# Side-chain changes in a minibinder designed against arsenate reductase

The target was arsenate reductase.

Target sequence: MTDFPVTIYHNPDCGTSRNVLAMIEAAGYAPTVIDYRQTGWTREQLERLFAAIGLPARAMLRDKGTPAAELRLGDPALSDAALIDAMVAHPILVNRPIVATPRGTKLCRPSETVLPLLDRQPDRPDRPDRFVKEDGEIVLP

Starting binder sequence: SEPFLTIEDRHEVEGPYYDEIDDMPPEVYREFMRRVRERARREYEREMRRLGRLSEEERRRLKARIFRKYLEEEMERYRRERQ

Predicted complex (target, then binder):
Amino acid sequence: MTDFPVTIYHNPDCGTSRNVLAMIEAAGYAPTVIDYRQTGWTREQLERLFAAIGLPARAMLRDKGTPAAELRLGDPALSDAALIDAMVAHPILVNRPIVATPRGTKLCRPSETVLPLLDRQPDRPDRPDRFVKEDGEIVLP
Amino acid sequence: SEPFLTIEDRHEVEGPYYDEIDDMPPEVYREFMRRVRERARREYEREMRRLGRLSEEERRRLKARIFRKYLEEEMERYRRERQ
């Protein structure tokens, strides 16, 4: 049983989300992987996550590839509560990936944002090669 | 070799495009970013030969400006190809 739990709210169709998951796994963790598009969100969950991240719901709203425009979520008069209601109804609206560890909770964009959340790094001592992202970029420990 | 941009600069430059970049199939994403990096590196090397001495901060800002230029150009190319 691990004493450093790592949770990723993951979208497998998202390049950043895949890179973040790969970095967590390369660092030697077995993370809890939540496909939020399938499990959905509760209001309480989103409120807790956004508070921990330190961002308002509007900063976590995903526009492209979602029904945000059809739902007129660009209206700046909409409250955080209204945005969270929409996110509960349409899980794809929440930006990704979100990673939570004992060190904190962050929206990991770019993917290297995950590294400070981990107490180990993806370049393990028995694997001297540097981690390489899907786009070929090298991540230095 | 060292990453071309700092994490902070990469976030600032790529941020407006994260959603579109993330929706690319992996092979498209790989080629897109490869072209951006190669074009940016090539121009940066030319500019360093022409300009001579630059401070570390000036080099950082030059890299970010060049990378942004090619990211935007490749994004426009990508958008046209999807039309």
């Amino acid at each position: 049983m691990t004493d450093f739990p790592v949770t990723i709210y993951h979208n497998p169709d998202c390049g950043t989300s895949r890179n973040v998951l790969a970095m967590i796994e390369a660092a030697g963790y077995a993370p809890t992987v939540i496909d939020y598009r399938q499990t959905g969100w509760t209001r309480e969950q989103l409120e807790r996550l956004f508070a921990a991240i330190g961002l308002p719901a509007r900063a976590m709203l995903r526009d492209k590839g979602t029904p945000a425009a059809e739902l007129r979520l660009g209206d700046p008069a909409l409250s955080d509560a209204a945005l969270i209601d929409a996110m509960v109804a349409h899980p794809i609206l929440v930006n990704r990936p979100i990673v939570a560890t004992p060190r904190g909770t962050k929206l990991c964009r770019p993917s290297e944002t995950v590294l400070p959340l981990l107490d180990r790094q993806p370049d393990r001592p028995d694997r001297p090669d540097r981690f390489v992202k899907e786009d070929g970029e090298i991540v230095l420990p | 070799s060292e990453p071309f941009l700092t994490i902070e600069d990469r976030h600032e430059v790529e941020g407006p495009y994260y959603d579109e970049i993330d929706d690319m199939p992996p092979e498209v994403y790989r080629e897109f970013m490869r072209r951006v990096r190669e074009r940016a590196r090539r121009e940066y090397e030319r500019e360093m030969r022409r300009l001579g001495r630059l401070s570390e901060e000036e080099r950082r800002r030059l890299k970010a400006r060049i990378f942004r230029k090619y990211l935007e150009e490749e994004m426009e190319r990508y958008r046209r190809e999807r039309q």

All structures and outcomes described here were predicted computationally, and none was tested by experiment.

## The beginning of binder helix 1

The first change, I7W, replaced an isoleucine in helix 1 of the binder. The starting design could not be placed on the target with confidence, so Ile7 had no assignable contacts. The I7W variant showed greatly improved predicted binding and became the incumbent, the best design so far and the basis for further changes. Trp7 lay against target Pro110, Glu112 and Thr113. Its broad indole ring probably covered the proline ring and the carbon atoms of the neighbouring side chains more fully than isoleucine could, giving the binder an anchor.

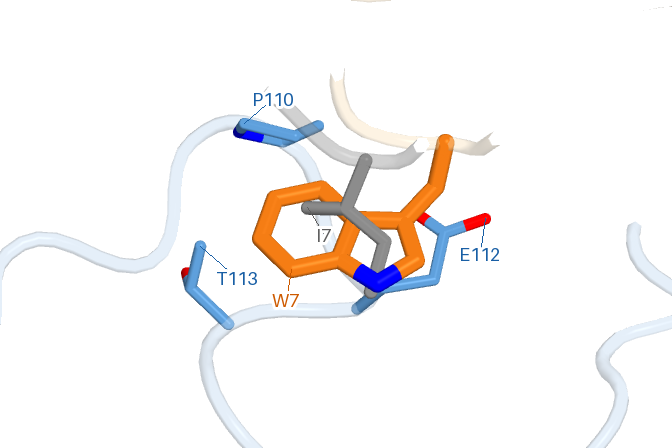
Close-up of I7W with target Pro110, Glu112 and Thr113, showing the old side chain in gray, the new one in orange and target residues in blue. Throughout, dashed lines are the polar contacts of just the one model drawn; some don't hold up in repeat predictions, and the text doesn't count them.

## Helix 2 and outlying positions

Y29V altered a helix 2 tyrosine that rested on target Glu134 and Asp135 and donated a hydrogen bond to the latter. The predicted binding was much stronger than the incumbent's, and Val29 was carried forward. Valine touched both residues without the hydrogen bond. Elsewhere, binder Arg37 switched its salt bridge from target Asp135 to Glu137, binder Arg30 lost a hydrogen bond to the backbone of target Glu134, and binder Trp7 lost touch with target Thr113. Binder Glu14 also came near the similarly charged target Asp135. Removing the rigid ring may have let helix 2 settle better against this acidic loop, outweighing those costs.

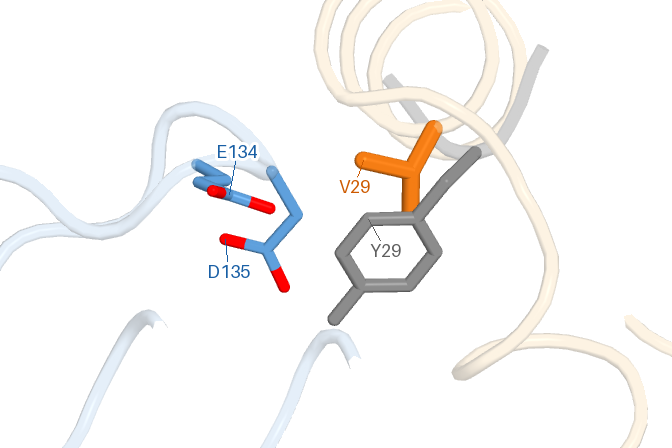
Close-up of Y29V with target Glu134 and Asp135.

R53G removed the side chain of a binder loop arginine that had no consistent contact with the target. Relative to the incumbent, computed binding remained about the same, and the change was not kept. Gly53 was equally uninvolved, suggesting that neither charge nor bulk at this position mattered much to the interface.

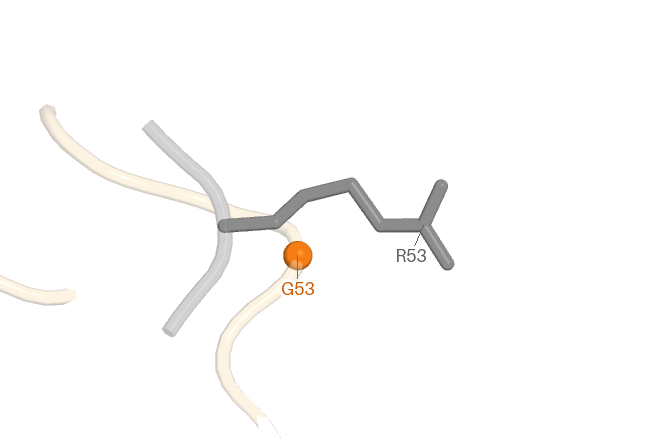
Close-up of R53G, with no target residue near enough to be drawn.

E20L put a hydrophobic residue in place of a helix 1 glutamate that only grazed target Lys64. Modelled in complex with the target, the variant seemed no different as a binder, and Glu20 stayed. Leu20 made no lasting contact, and the adjacent binder Asp19 lost its salt bridge to target Arg109. The glutamate's marginal approach to the lysine apparently contributed little.

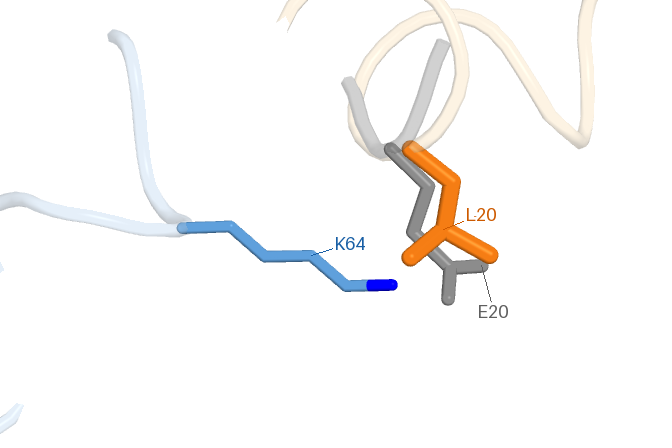
Close-up of E20L with target Lys64.

R37Q neutralized the helix 2 arginine that formed a salt bridge with target Glu137 and a hydrogen bond to the backbone of target Asp135. The variant showed reduced predicted binding and was set aside. Gln37 did not engage the target, and binder Pro3 lost contact with target Glu137 and Ile138. Although glutamine can donate hydrogen bonds, it probably lacked the reach and positive charge needed to hold this acidic loop.

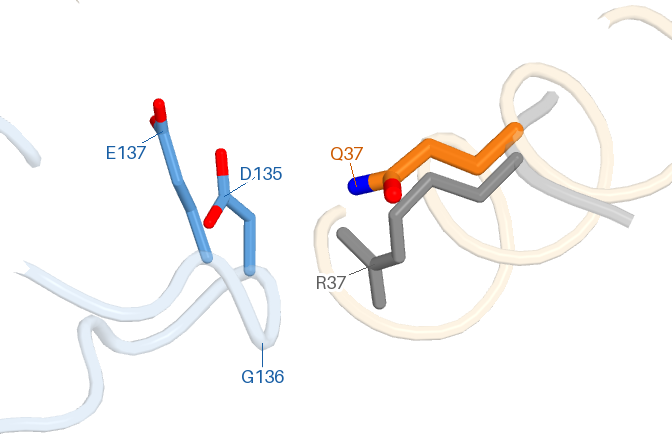
Close-up of R37Q with target Asp135, Gly136 and Glu137.

R37I replaced the same arginine, with its links to target Asp135 and Glu137, by a branched hydrophobic residue. Binding was predicted to weaken relative to the incumbent, so Arg37 remained. Ile37 made no sustained contact, and binder Pro3 lost the same partners as with glutamine. That polar and nonpolar replacements behaved alike pointed to the loss of the long, charged side chain as the common cause.

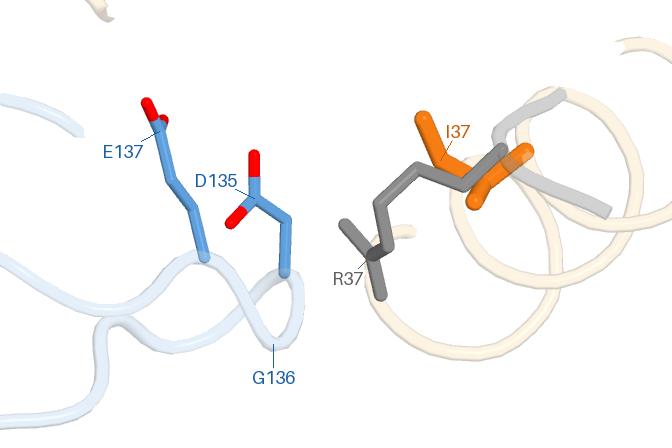
Close-up of R37I with target Asp135, Gly136 and Glu137.

## The loop between helices 1 and 2

M24N introduced a small polar residue at a binder loop methionine that had only glancing contact with target Arg18. Against the incumbent, computed binding deteriorated sharply, and the change was dropped. Asn24 brushed Arg18 just as lightly, so its direct contact did not explain the result. The surrounding interface shifted: among other differences, binder Asp23 gained a salt bridge with target Arg62, while binder Val29 left target Glu134 and binder Pro3 left target Ile138. Methionine may have supported the binder's own structure between the helices.

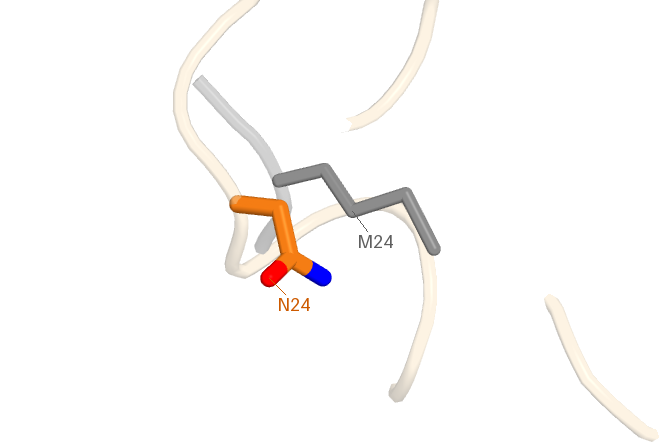
Close-up of M24N, with no target residue close enough to be shown.

M24D placed a negative charge at that same methionine, on the fringe of target Arg18. In the modelled complex, this variant appeared to be a far weaker binder, and Met24 was retained. No reliable binding arrangement emerged, despite the possibility of pairing aspartate with the arginine. Both replacements were short and polar, consistent with a need for hydrophobic bulk here, although that structural role remained an inference.

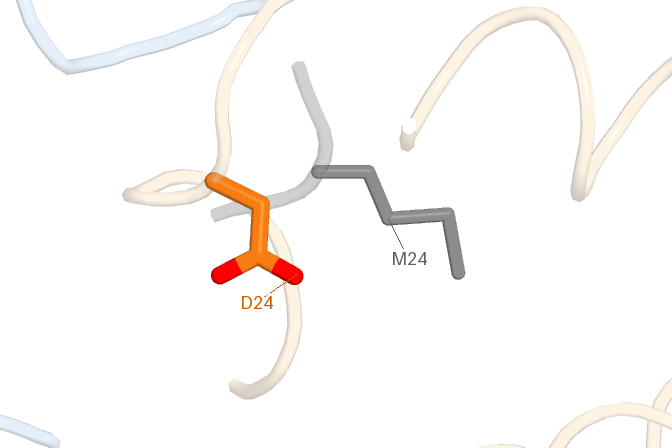
Close-up of M24D, without any target residue in drawing range.

## The target-facing sides of helices 1 and 2

W7S shrank the binder tryptophan that, in the incumbent, covered target Pro110 and Glu112. The W7S variant showed diminished binding in the prediction and was not adopted. Ser7 scarcely reached Glu112 and no longer met Pro110, while binder Pro3 lost contact with target Ile138. Together with the earlier isoleucine comparison, this suggested that the patch favored a large, flat side chain.

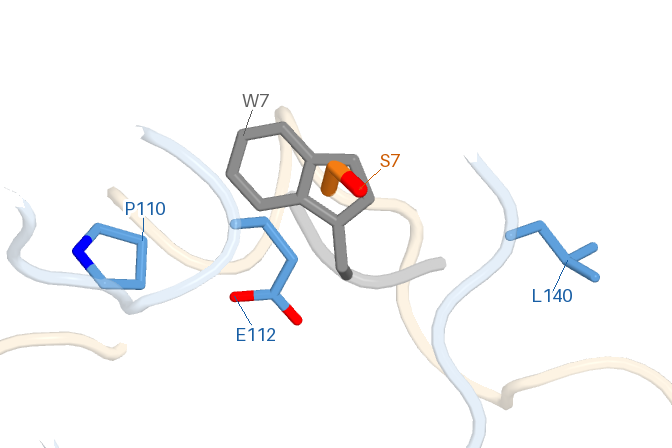
Close-up of W7S with target Pro110, Glu112 and Leu140.

V29R added length and positive charge at the binder valine lying against target Glu134 and Asp135. Predicted binding was essentially unchanged, and the incumbent kept Val29. Arg29 formed a salt bridge with Glu134 and still touched Asp135, but it also approached the positively charged target Arg18. Attraction and repulsion may have cancelled, amid several contacts gained and lost elsewhere. Tolerance of arginine also implied that the earlier tyrosine had been limited by its shape or rigidity more than by size alone.

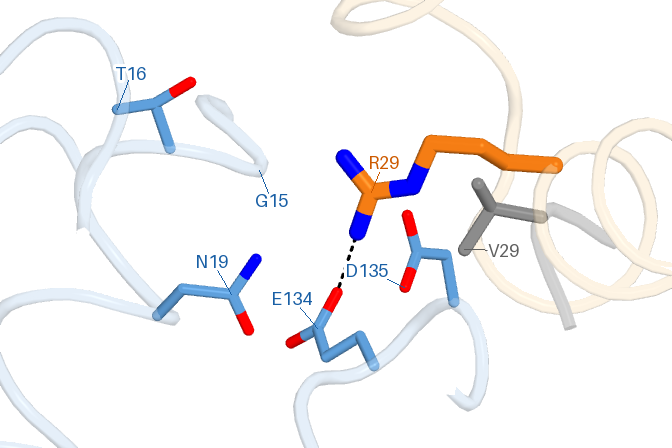
Close-up of V29R with target Gly15, Thr16, Asn19, Glu134 and Asp135.

M33F introduced an aromatic ring at a helix 2 methionine in contact with target Asp135. Relative to the incumbent, computed binding improved, and Phe33 was carried forward. Phenylalanine lay against the same aspartate. Binder Trp7 regained target Thr113 and binder Glu14 no longer sat near the negative charge of Asp135, although binder Arg10 stopped packing against target Glu137. The stiffer ring may have provided a firmer, uncharged surface for the target loop, with small benefits across the interface.

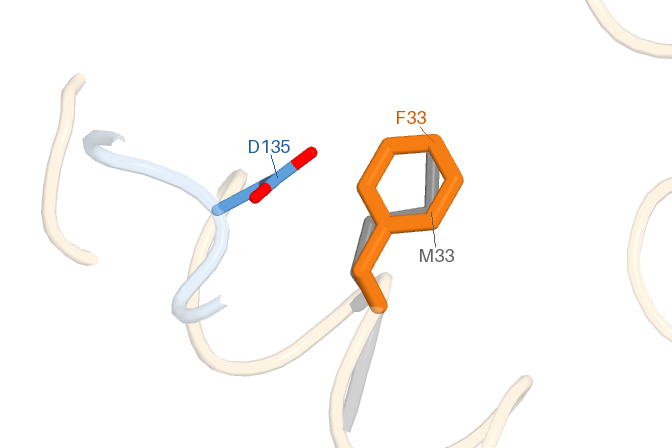
Close-up of M33F with target Asp135.

D22F replaced an extensively connected aspartate in binder helix 1. Asp22 touched target Cys14, shared a backbone-to-backbone hydrogen bond with Gly15, hydrogen-bonded to the backbone and side chain of Thr16, and formed salt bridges with Arg96 and Arg109. When modelled with the target, the variant was seemingly a much weaker binder, and it was discarded. Its position on the target could no longer be defined with confidence. A site lined with hydrogen-bond donors and positive charges suits a compact carboxylate, and a bulky nonpolar ring probably left those groups unsatisfied.

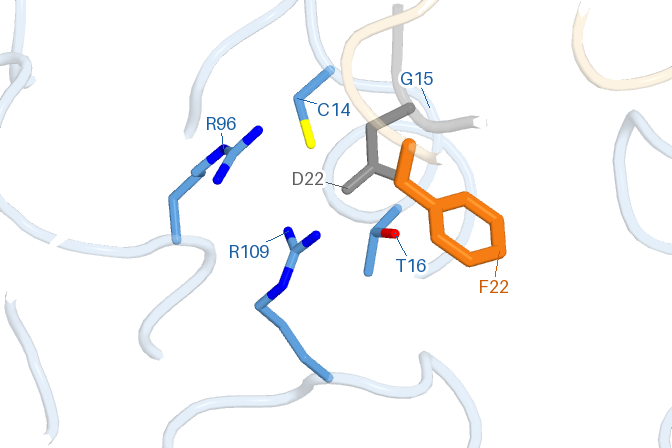
Close-up of D22F with target Cys14, Gly15, Thr16, Arg96 and Arg109.

F33D exchanged the binder phenylalanine beside target Asp135 for an acidic residue. The variant showed greatly reduced predicted binding, leaving Phe33 in place. Asp33 still touched Asp135, but its charge now lay near both that residue and target Glu137, and binder Arg37 lost its salt bridge to Glu137. Repulsion from the acidic loop was the likely cause, as the uncharged methionine and phenylalanine had both been accommodated.

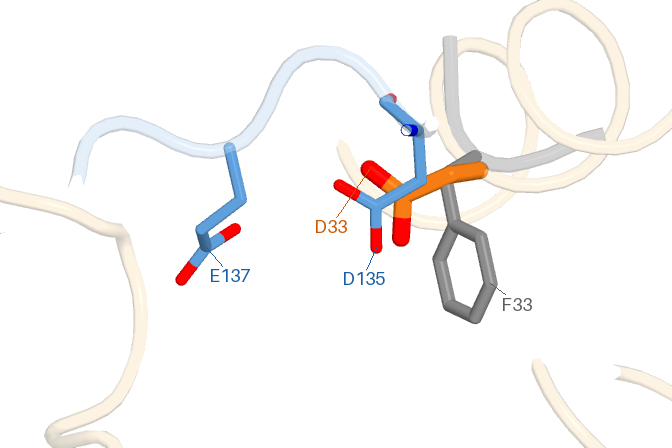
Close-up of F33D with target Asp135 and Glu137.

D22H substituted histidine for the binder aspartate held by target Cys14, Gly15, Thr16, Arg96 and Arg109. The prediction was for weaker binding than the incumbent's, and Asp22 was preserved. His22 kept only the backbone hydrogen bond to Gly15. Binder Asp19 also lost its contact with target Lys64 and its salt bridge to Arg96, while binder Tyr18 picked up contacts with Thr16 and Arg109. Histidine's polarity may explain why it was less disruptive than phenylalanine, but neither ring supplied the negative charge that this site appeared to favor.

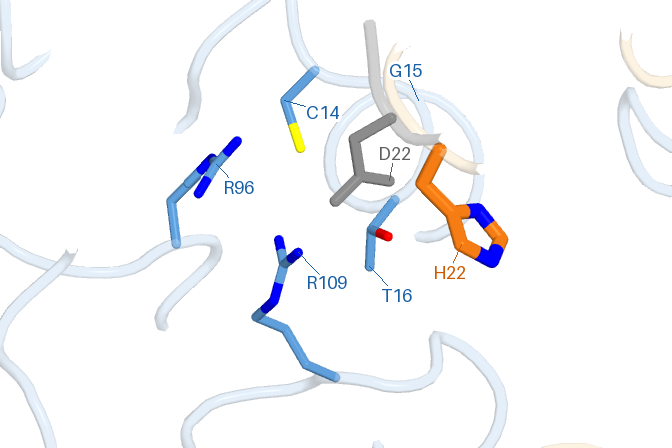
Close-up of D22H with target Cys14, Gly15, Thr16, Arg96 and Arg109.

## Helix 1 and the N-terminal loop

Y18M replaced a helix 1 tyrosine that only skimmed target Arg109 and Pro110. Compared with the incumbent, modelled binding strengthened, and Met18 was carried forward. Methionine fitted against target Thr16, Arg109 and Pro110. Its flexible, nonpolar chain may have followed this surface more closely than the tyrosine ring had.

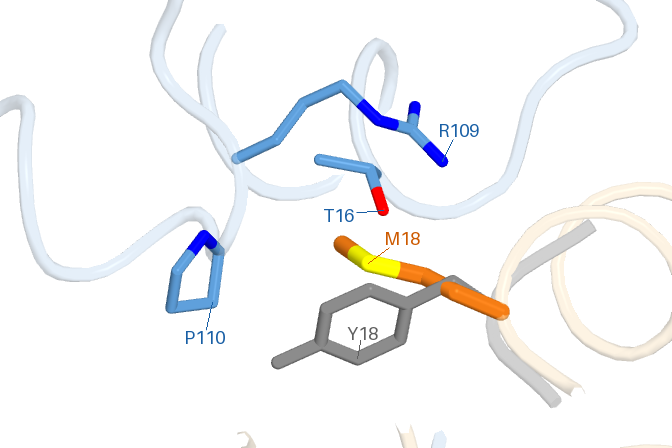
Close-up of Y18M with target Thr16, Arg109 and Pro110.

L5D put a charge into the binder's N-terminal loop, where leucine had made marginal contact with target Glu137. Modelled on the target, the variant seemed a far weaker binder, and Leu5 stayed. Asp5 touched target Ile138 and formed a backbone-to-backbone hydrogen bond with it, and binder Thr6 gained contacts with Ile138 and Leu140. However, binder Pro3 lost target Glu137 and Leu140, and binder Trp7 lost target Pro110. The loop appeared to have rearranged at the expense of the tryptophan anchor, which the new hydrogen bonds did not offset.

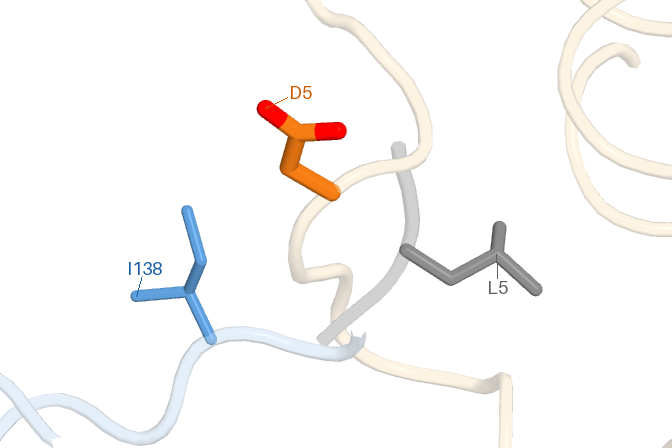
Close-up of L5D with target Ile138, with the previous binder superimposed on the new pose.

H11Q changed a helix 1 histidine that sat against target Pro110. The H11Q variant showed lower predicted binding and was not retained. Gln11 still touched Pro110, and binder Arg10 regained packing with target Glu137, but binder Met18 lost target Thr16 and binder Pro26 lost target Arg18. The flat imidazole may have seated helix 1 on the proline more precisely than a flexible glutamine did.

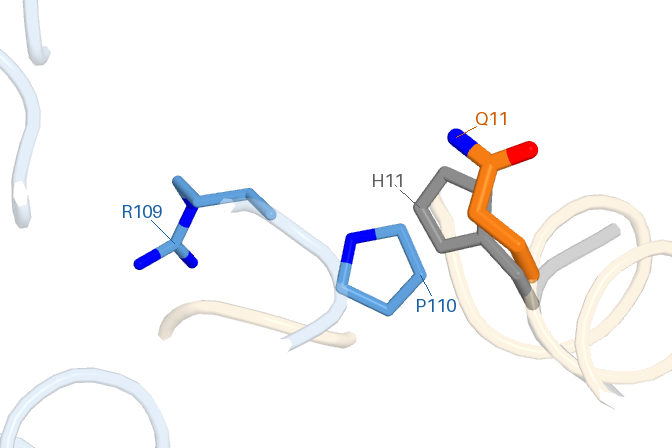
Close-up of H11Q with target Arg109 and Pro110.

M18H placed a polar ring at the binder methionine that contacted target Thr16, Arg109 and Pro110. Predicted binding was about level with the incumbent's, so Met18 remained. His18 made only a faint contact with Arg109. The contacts did not explain why so little changed, and the result cautioned against attributing methionine's advantage over tyrosine solely to its closer packing.

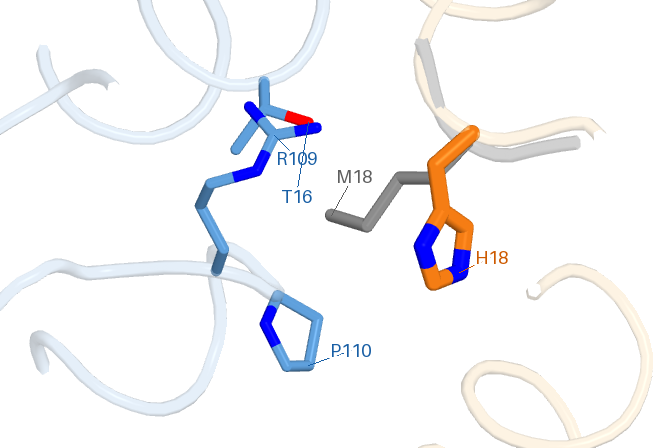
Close-up of M18H with target Thr16, Arg109 and Pro110.

## The interface as a whole

The best design combined I7W+Y18M+Y29V+M33F. It was predicted to bind far better than the starting design, with a confidently modelled interface.

Final binder sequence: SEPFLTWEDRHEVEGPYMDEIDDMPPEVVREFFRRVRERARREYEREMRRLGRLSEEERRRLKARIFRKYLEEEMERYRRERQ

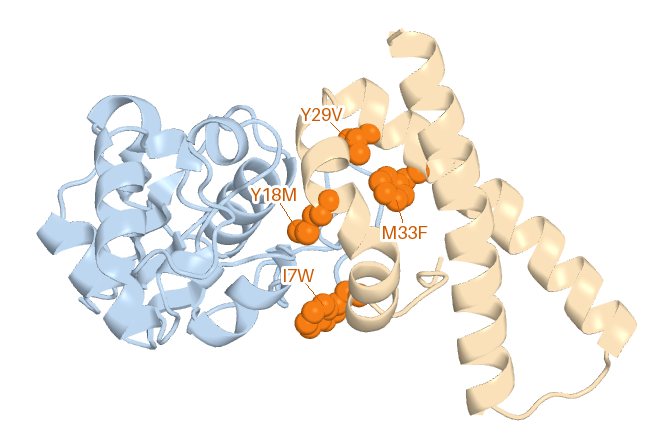
The whole final complex, with the target in pale blue, the binder in pale orange and the side chains that differ from the start as orange spheres.

Along helix 1, the predictions favored a compact acid at binder position 22, accepting hydrogen bonds from target Thr16 and pairing with Arg96 and Arg109. Binder Asp19 engaged the same arginines, although it was never varied. Around target Pro110, they favored rings and nonpolar surface: a large tryptophan at binder position 7, histidine at 11, and methionine at 18, where histidine did about as well.

Along the target's acidic Glu134–Glu137 loop, they favored arginine at binder position 37, phenylalanine at 33, and valine or arginine over tyrosine at 29. Binder Arg10 added salt bridges to target Asp135 and Glu137, and binder Pro3 and Pro26 added packing, but their individual contributions were untested.

The predictions argued against negative charge at binder position 33, bulky rings at 22, a small residue at 7 and loss of the arginine at 37. They also disfavored short polar or acidic replacements for binder Leu5 and Met24, which mattered despite having hardly any contact with the target.